The target was a RimJ/RimL family protein N-acetyltransferase. Its site combined neighbouring loops with a helical surface, mixing acidic side chains with tyrosine rings. The binder was a nanobody.

Target sequence: MTNTTALLHWRPVPLPEPKTLEGYYICLEPLDAQRQGDDFWITLHGPKADPDLWDFLPYGPFSSREAFNTWLTGHAASTDPLFFAVIDSRSGQAQGLLSLMSIVPEHGSIEIGHVIFGRAMQRTPRATEAVYLLAREAFALGYRRLEWKCDDRNERSRRAAKRFGFSYEGLFRQHRVVKNQSRNTAWFSLLDKEWPECRQAFETWLSPDNFDAHSNQQQRLKVLRMHYRR

Starting nanobody: QVQLQESGGGLVQAGGSLRLSCAASGSISSNFVLGWYRQAPGKQRELVAVIKAGGIKYADSVKGRFTISRDNAKNTVYLQMDSLRPEDTAVYYCNARNPYRSDLNYWGQGTQVTVSS

A model of the two together, with the target as the first chain:
């Protein structure tokens, strides 16, 4: 374990910008309600959508396309959270969204949040690549601390944080009131000094060579991280 | 280190066809994005077509006329250009890039395509 010493030349880091981030399986585009809204209505609310998608979010499911479009338009204008649409490179369809948020340039801390992945991209390389691209952007800008926070009861999100290499830091008891219920918030982080090994593990995991003819992963992400630590 | 070599350019009459080839020497991993760009005199280099993860994107000006394909066994990318027009006249460049590593971005020297009326 390495001790941190003084940060003698620390300077605030740049804000993230709304720009396209290209991946192999997906592209992250700045959120645009007009260009992407029809796709999101289908992928997030259509008959094949995940019925549990909205359970731990402070909004949704939306009762009408109009209510959804109003929400989407408002969030597309935001700079914190800064929203990105997940565009499937194969179909061109917008299948999910996520954000960079809680952006604190002075301390170099930033969060990945508002993660809303439609069923079509869940448990595929597209979901992992979306998180990778935002993490890569954050650390490339010089951020020191990347955060992941979720309702403690959100087991899918807690497993995802651990799988992506985030370290659990603690529980904020009675942290929020969400949809008329108390929320305890689980806090996770990934540090700049941990990112090089995590980055290499992500990139190896995302390689087409890591998938067999049935699209099953050959090596798990956590195993790859342990390999690159050596 | 990857080197890209284009071939197949030349002079062709409007309405004709050409097939461009780009052979890669050196290591290209399976996650490289391969593409064709072009630059007409006095204009900026523009996207023509890219191929990745089973997905293909074309510039609007070439949709339905151009087809990009990849032969992994030969480490080669192709651009089939049909129904050529004088405005397709340009130097065509092959590009191979790794979307995860900005330092892994390679360009060919280019091949001239001239479409006469």
């Amino acid at each position: 374990m390495t001790n941190t010493t003084a940060l003698l030349h620390w300077r605030p880091v740049p804000l993230p910008e709304p720009k396209t981030l290209e991946g192999y399986y997906i592209c992250l585009e700045p959120l645009d309600a007009q260009r992407q809204g029809d796709d999101f209505w289908i992928t997030l609310h259509g008959p094949k959508a995940d019925p549990d998608l909205w359970d731990f979010l402070p909004y949704g499911p939306f009762s009408s396309r109009e209510a959804f479009n109003t929400w989407l338009t408002g969030h597309a204008a935001s700079t914190d959270p800064l929203f990105f649409a997940v565009i499937d490179s194969r179909s061109g369809q917008a299948q999910g969204l996520l954000s960079l948020m809680s952006i604190v340039p002075e301390h170099g801390s930033i969060e990945i949040g508002h993660v809303i992945f439609g069923r079509a991209m869940q448990r595929t390389p597209r979901a992992t690549e979306a998180v990778y691209l935002l993490a890569r952007e954050a650390f490339a800008l010089g951020y020191r601390r990347l955060e992941w926070k979720c309702d403690d009861r959100n087991e899918r999100s807690r497993r995802a944080a651990k799988r992506f290499g985030f370290s659990y830091e603690g529980l904020f008891r009675q942290h929020r009131v969400v949809k008329n219920q108390s929320r305890n918030t689980a806090w996770f982080s990934l540090l700049d000094k941990e990112w090089p090994e995590c980055r290499q593990a992500f990139e190896t995991w995302l390689s087409p060579d890591n998938f067999d003819a049935h699209s099953n992963q050959q090596q798990r992400l956590k195993v790859l991280r342990m390999h690159y630590r050596r | 280190q990857v080197q890209l070599q284009e071939s197949g350019g030349g002079l062709v009459q409007a309405g004709g066809s050409l097939r461009l080839s780009c052979a890669a020497s050196g290591s290209i991993s399976s996650n490289f994005v391969l593409g064709w760009y072009r630059q007409a005199p006095g204009k900026q280099r523009e996207l023509v077509a890219v191929i990745k993860a089973g997905g293909i994107k074309y510039a609007d000006s070439v949709k339905g006329r151009f087809t990009i394909s990849r032969d992994n066994a030969k480490n080669t990318v192709y651009l089939q250009m049909d129904s050529l027009r004088p405005e397709d006249t340009a130097v065509y460049y092959c590009n191979a890039r790794n979307p995860y590593r900005s330092d892994l971005n390679y360009w060919g020297q280019g091949t001239q395509v001239t479409v006469s009326s």

Numbering runs sequentially along each chain, without an antibody scheme. At the start, the binder's CDR2 loop met target Glu22, Tyr24, Tyr25 and Ser89, while CDR1 lay against Tyr24 and Pro208. CDR3 reached the helical patch formed by target Glu129, Tyr132, Glu203 and Leu206.

All structures and binding effects were computed, not measured, and may be mistaken. Each candidate was built from and compared with the incumbent, the best design up to that point.

## Candidate 1

With p.Lys52Arg and p.Arg101Lys, the nanobody was predicted to bind better. Binder Arg52 kept the lysine's salt bridge to target Glu22, hydrogen bond to Ser89 and contact with Tyr24. It gave up a hydrogen bond to the Gly23 backbone but added packing against Glu22 and Ser89. Binder Lys101 preserved the salt bridge to target Glu203. Arginine's broad, flat tip may have fitted the loop more closely, but neither substitution was tested alone. Both were carried forward.

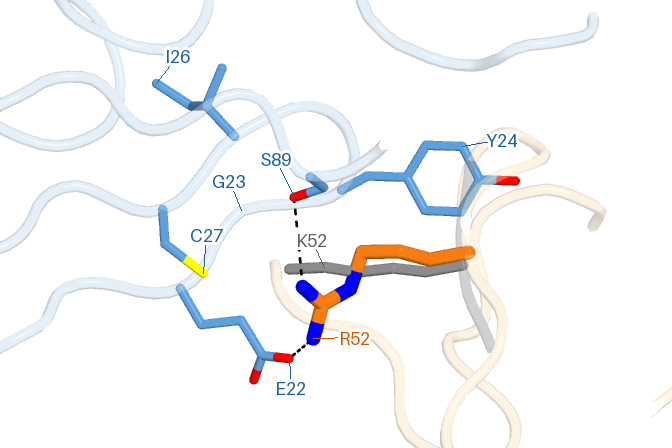
The p.Lys52Arg substitution, with the old side chain in gray, the new one in orange, and target residues including Glu22, Tyr24 and Ser89 in blue. The close-ups each come from a single predicted structure, whose polar contacts are dashed; the text counts only contacts that most of the models share.

## Candidate 2

Combining p.Arg52Val with p.Arg97Glu was predicted to diminish binding sharply. Binder Arg52 had paired with target Glu22, as had Arg97 in the starting design, and the candidate could not be placed reliably. Removing positive charges while adding a negative one probably made this acidic loop unwelcoming. The incumbent stood.

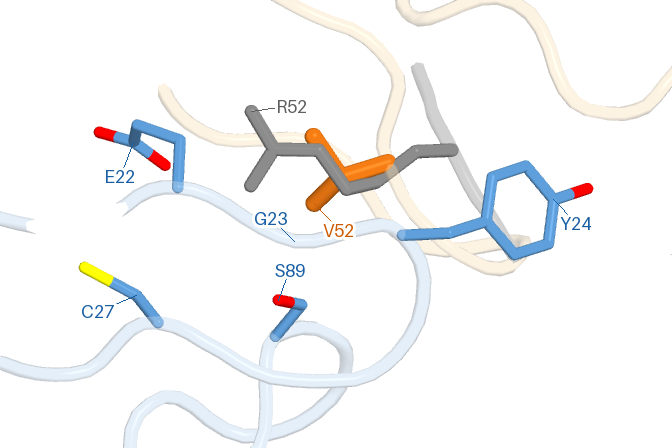
The p.Arg52Val substitution near target Glu22, Tyr24 and Ser89.

## Candidate 3

The p.Tyr100Asp candidate was predicted to bind far worse and was dropped. Binder Tyr100 had hydrogen-bonded to target Glu129 and rested against Tyr132, Glu203 and Leu206. With aspartate, no dependable complex emerged. A short, charged side chain would plausibly leave the ring's space unfilled and repel the nearby glutamates.

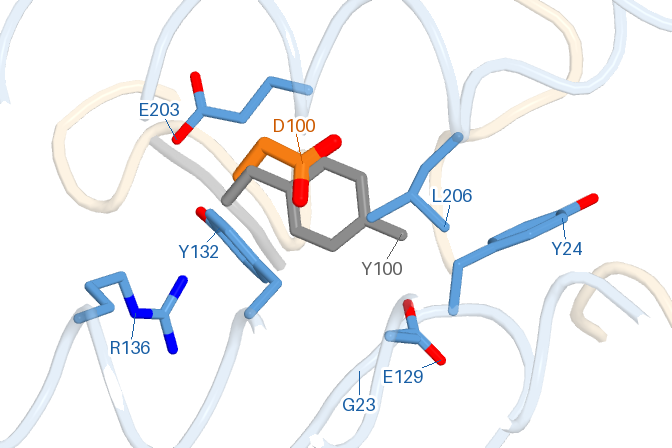
The p.Tyr100Asp variant laid onto the earlier pose, with target Glu129, Tyr132, Glu203 and Leu206.

## Candidate 4

On its own, p.Asn98Tyr was predicted to boost binding. Binder Asn98 had made no lasting contact, whereas tyrosine lay against target Pro208 and Asp209 and hydrogen-bonded to the latter. The nanobody also shifted. Binder Val33 now met target Tyr24, binder Lys57 formed a salt bridge with target Glu22, and binder Pro99 reached target Pro208. Meanwhile, binder Ser30 lost its hold on target Tyr24, Pro208 and Asp209. The gain may have reflected both the larger side chain's reach and this rearrangement. The candidate became the incumbent.

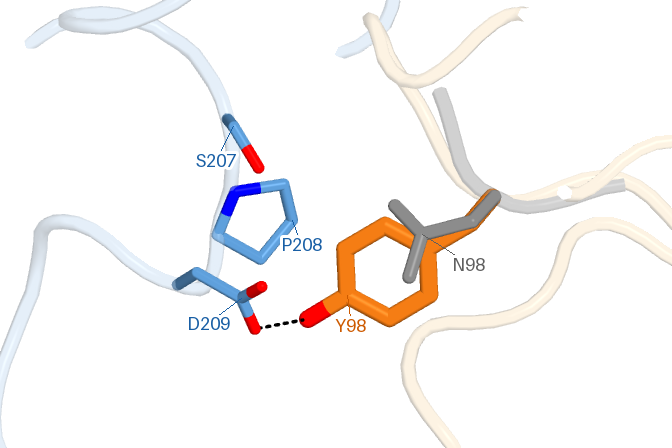
The p.Asn98Tyr substitution beside target Ser207, Pro208 and Asp209, with the old binder laid onto the new pose.

## Candidate 5

Next came p.Ala53Leu, which was predicted to improve binding. Binder Ala53 had only grazed target Tyr24. Leucine settled against Tyr24, Tyr25 and Arg90, with a backbone hydrogen bond to Arg90, suggesting that a larger nonpolar group filled available room beside the rings. Binder Arg52 renewed its salt bridge to target Glu22 and packing against Ser89, although binder Tyr100 stopped packing against target Glu129. Leu53 was retained.

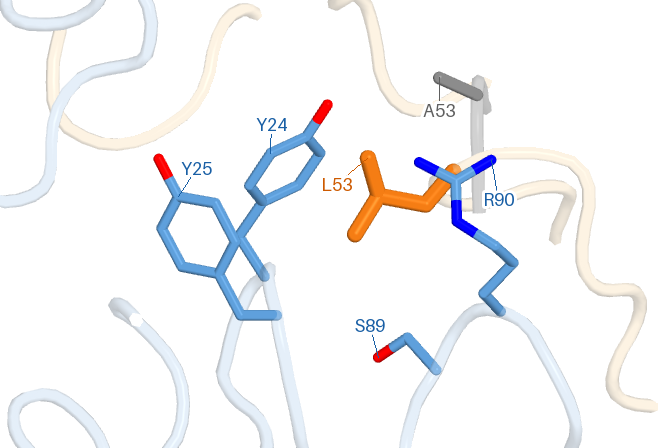
The p.Ala53Leu substitution among target Tyr24, Tyr25, Ser89 and Arg90.

## Candidate 6

A candidate carrying p.Lys57Val and p.Tyr98Leu was predicted to bind much worse. Binder Val57 lost the salt bridge to target Glu22. Binder Leu98 still touched target Pro208 and Asp209 but lacked tyrosine's hydrogen bond. Binder Arg52 also lost its salt bridge and packing, and new packing by binder Tyr100 and Lys101 did not compensate. The missing polar interactions were a likely cause, though each substitution's share was unknown. Neither was kept.

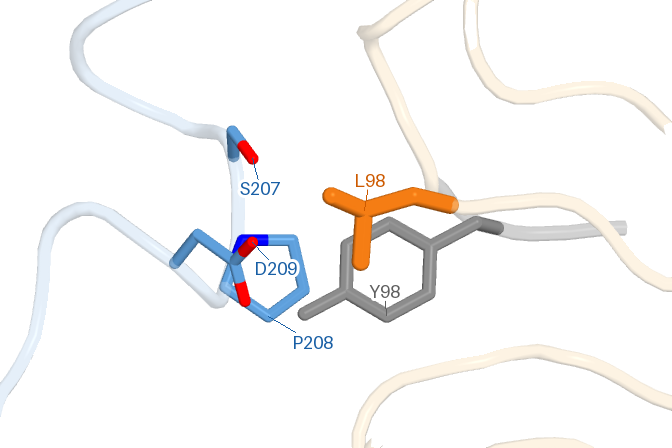
The p.Tyr98Leu substitution next to target Ser207, Pro208 and Asp209.

## Candidate 7

Introducing p.Pro99His was predicted to diminish binding greatly, leaving the incumbent in place. Binder Pro99 had sat against target Tyr24 and Pro208, while the histidine variant had no trustworthy placement. Proline restricts the backbone, so it may have held the flanking binder tyrosines in position as well as providing compact packing.

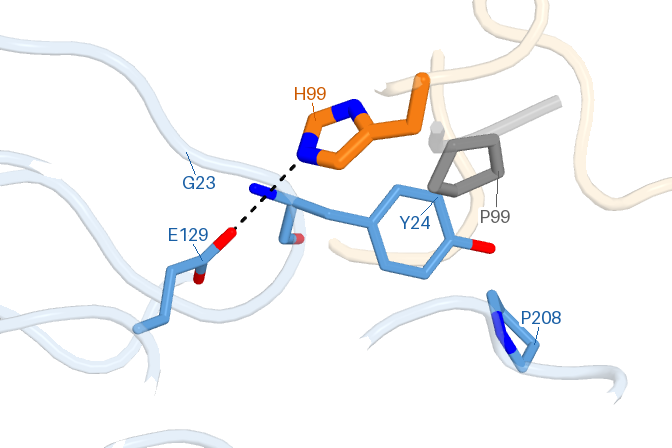
The p.Pro99His substitution with target Gly23, Tyr24, Glu129 and Pro208.

## Candidate 8

The p.Ser30Asn substitution was predicted to leave binding about the same. Both serine and asparagine merely brushed target Tyr24, so this binder position apparently contributed little after the earlier shift. Ser30 stayed.

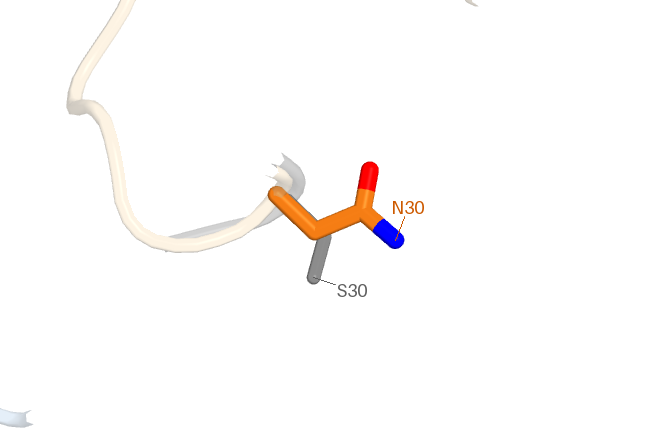
The p.Ser30Asn substitution, with no target residue close enough to draw.

## Candidate 9

With p.Tyr98Arg, the nanobody was predicted to bind far worse. Binder Tyr98 had engaged target Pro208 and Asp209. Although arginine can pair with aspartate, no convincing bound arrangement was found. Opposite charge alone seemed a poor replacement for the ring and its hydroxyl, and the candidate was set aside.

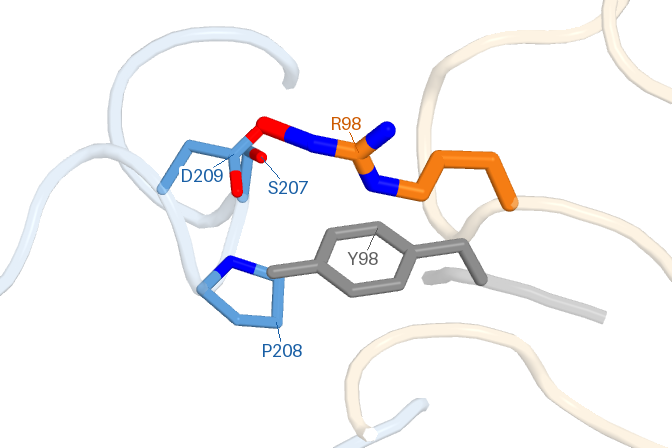
The p.Tyr98Arg substitution near target Ser207, Pro208 and Asp209.

## Candidate 10

At the same position, p.Tyr98His was predicted to diminish binding steeply. Histidine sustained none of tyrosine's contacts with target Pro208 and Asp209. Binder Leu53 also lost its backbone hydrogen bond to target Arg90, and binder Lys101 its packing against target Asp209. The smaller, more polar ring perhaps could not span the gap. Tyr98 remained.

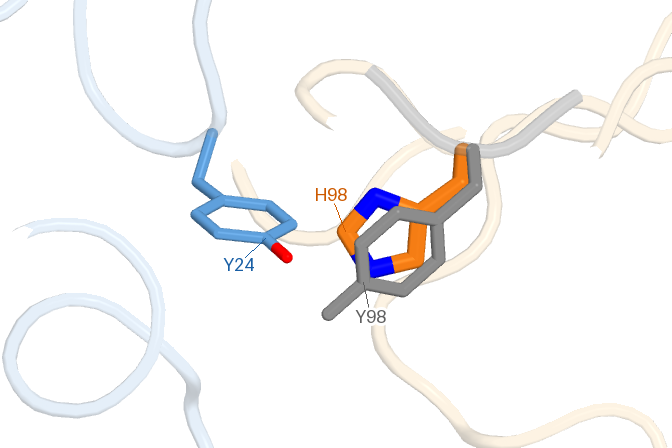
The p.Tyr98His substitution and target Tyr24, with the old binder laid onto the new pose.

## Candidate 11

Together, p.Arg52Gly and p.Tyr100Phe gave a candidate predicted to bind much worse. Glycine removed binder Arg52's salt bridge to target Glu22, hydrogen bond to the Gly23 backbone, and packing against Tyr24 and Ser89. Binder Phe100 preserved the ring's packing and also touched target Tyr24, but lost the hydrogen bond to Glu129. The losses looked heavier at position 52, though the effects could not be separated. Both substitutions were discarded.

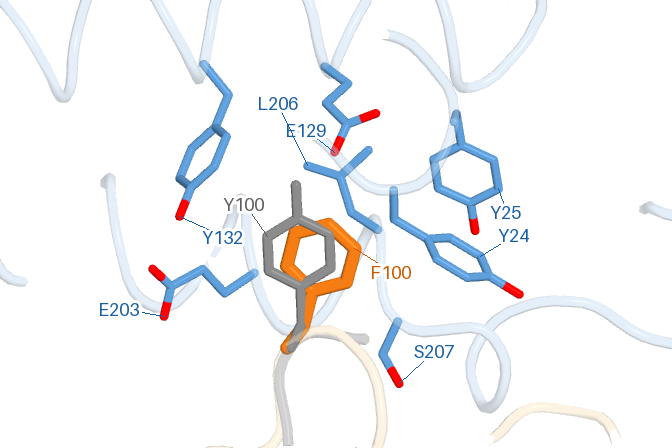
The p.Tyr100Phe substitution amid target Tyr24, Glu129, Tyr132, Glu203 and Leu206.

## Candidate 12

The pairing of p.Arg52Lys and p.Ser102Glu was predicted to bind about as well as the incumbent and was not adopted. Binder Lys52 reproduced arginine's contacts with target Glu22, Gly23, Tyr24 and Ser89. Binder position 102 made no consistent contact before or after. Either long, positive side chain therefore appeared workable at 52, a further reason not to credit candidate 1's gain to arginine alone.

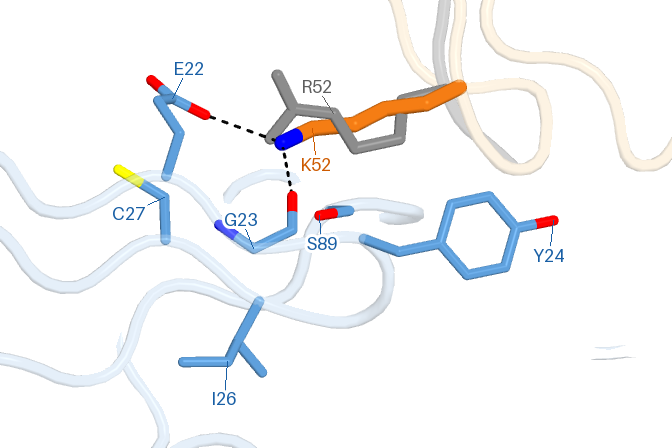
The p.Arg52Lys substitution beside target Glu22, Gly23, Tyr24 and Ser89.

## Candidate 13

Making both p.Leu53Arg and p.Pro99Tyr was predicted to diminish binding severely. Binder Arg53 kept the backbone hydrogen bond to target Arg90 but none of leucine's packing. Binder Tyr99 touched target Gly23 and Tyr24 but no longer Pro208. Binder Arg52 traded its Glu22 salt bridge, Gly23 hydrogen bond and Tyr24 packing for a hydrogen bond to the target's Tyr24 backbone, while binder Tyr100 gained some packing. Repulsion from target Arg90 or a distorted CDR3 could have been responsible. The incumbent was unchanged.

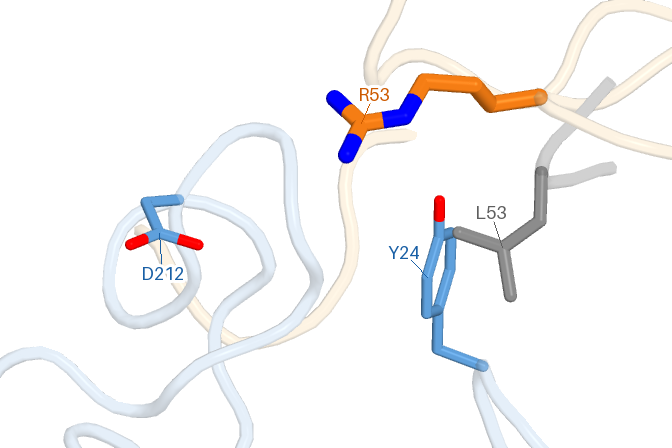
The p.Leu53Arg substitution with target Tyr24 and Asp212, the old binder laid onto the new pose.

## Candidate 14

The p.Pro99Ile candidate was predicted to bind far worse and went no further. Its position on the target was too uncertain to show what replaced proline's contacts with target Tyr24 and Pro208. Being nonpolar was apparently not enough here.

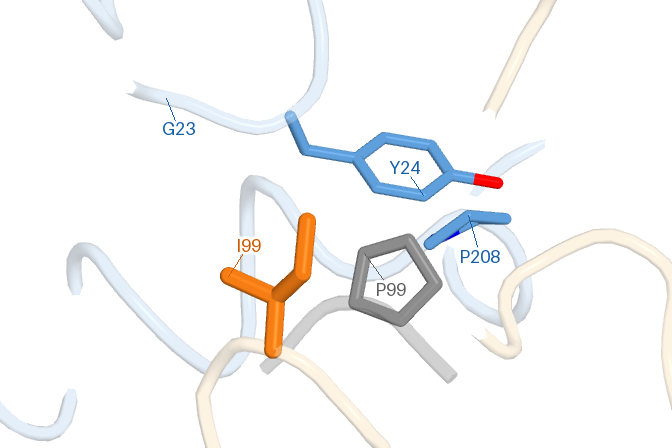
The p.Pro99Ile substitution near target Gly23, Tyr24 and Pro208.

## Candidate 15

With p.Pro99Leu, binding was predicted to diminish greatly. Where proline had fitted against target Tyr24 and Pro208, leucine yielded no reliable complex. Every replacement tried here was larger than proline and lacked its backbone ring, so crowding, lost rigidity or both may have been the cause. Pro99 was kept.

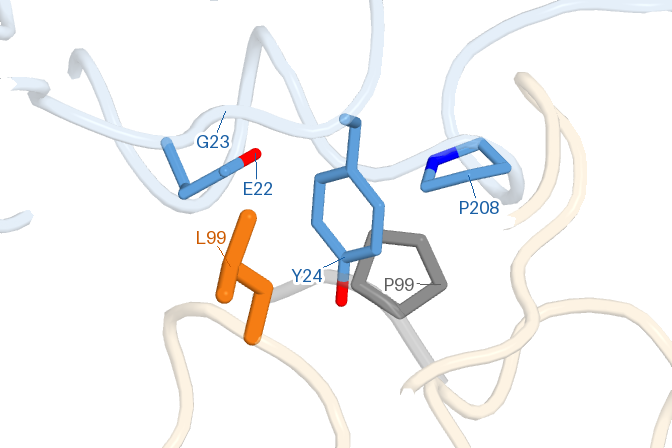
The p.Pro99Leu substitution with target Glu22, Gly23, Tyr24 and Pro208.

## The resulting design

The best design overall was candidate 5, which carried p.Lys52Arg, p.Ala53Leu, p.Asn98Tyr and p.Arg101Lys. It was predicted to bind far better than the starting nanobody, and its interface was modelled with confidence.

Final sequence: QVQLQESGGGLVQAGGSLRLSCAASGSISSNFVLGWYRQAPGKQRELVAVIRLGGIKYADSVKGRFTISRDNAKNTVYLQMDSLRPEDTAVYYCNARYPYKSDLNYWGQGTQVTVSS

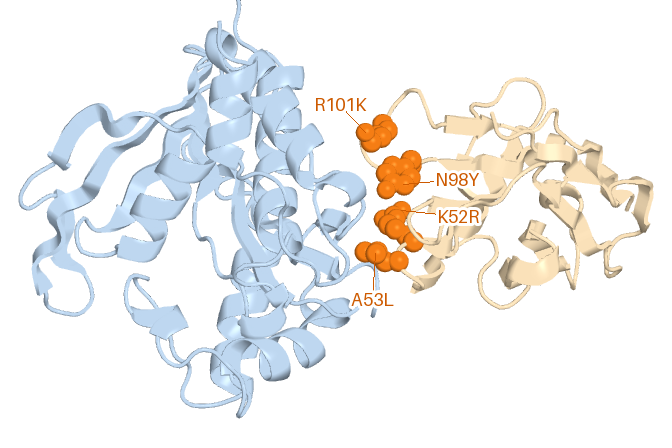
The whole final complex, with the target in pale blue, the binder in pale orange and side chains that differ from the start as orange spheres.

In CDR2, the predictions favored positive charge facing target Glu22, supplied by arginine or lysine at binder position 52 and lysine at 57. They also favored nonpolar leucine at 53, against target Tyr24, Tyr25 and Arg90.

In CDR3, they favored binder Tyr98 for packing and hydrogen bonding around target Pro208 and Asp209, compact Pro99 against target Tyr24 and Pro208, and Tyr100 for an aromatic ring on the helical patch. Binder Lys101 ended in a salt bridge with target Asp209, while positions 30 and 102 seemed tolerant of the substitutions tried.

The predictions argued against replacing binder Pro99, putting aspartate at 100, or exchanging Tyr98 for arginine or histidine. Less directly, through paired substitutions, they also disfavored leucine at 98, arginine at 53, and stripping away the positive side chains around target Glu22.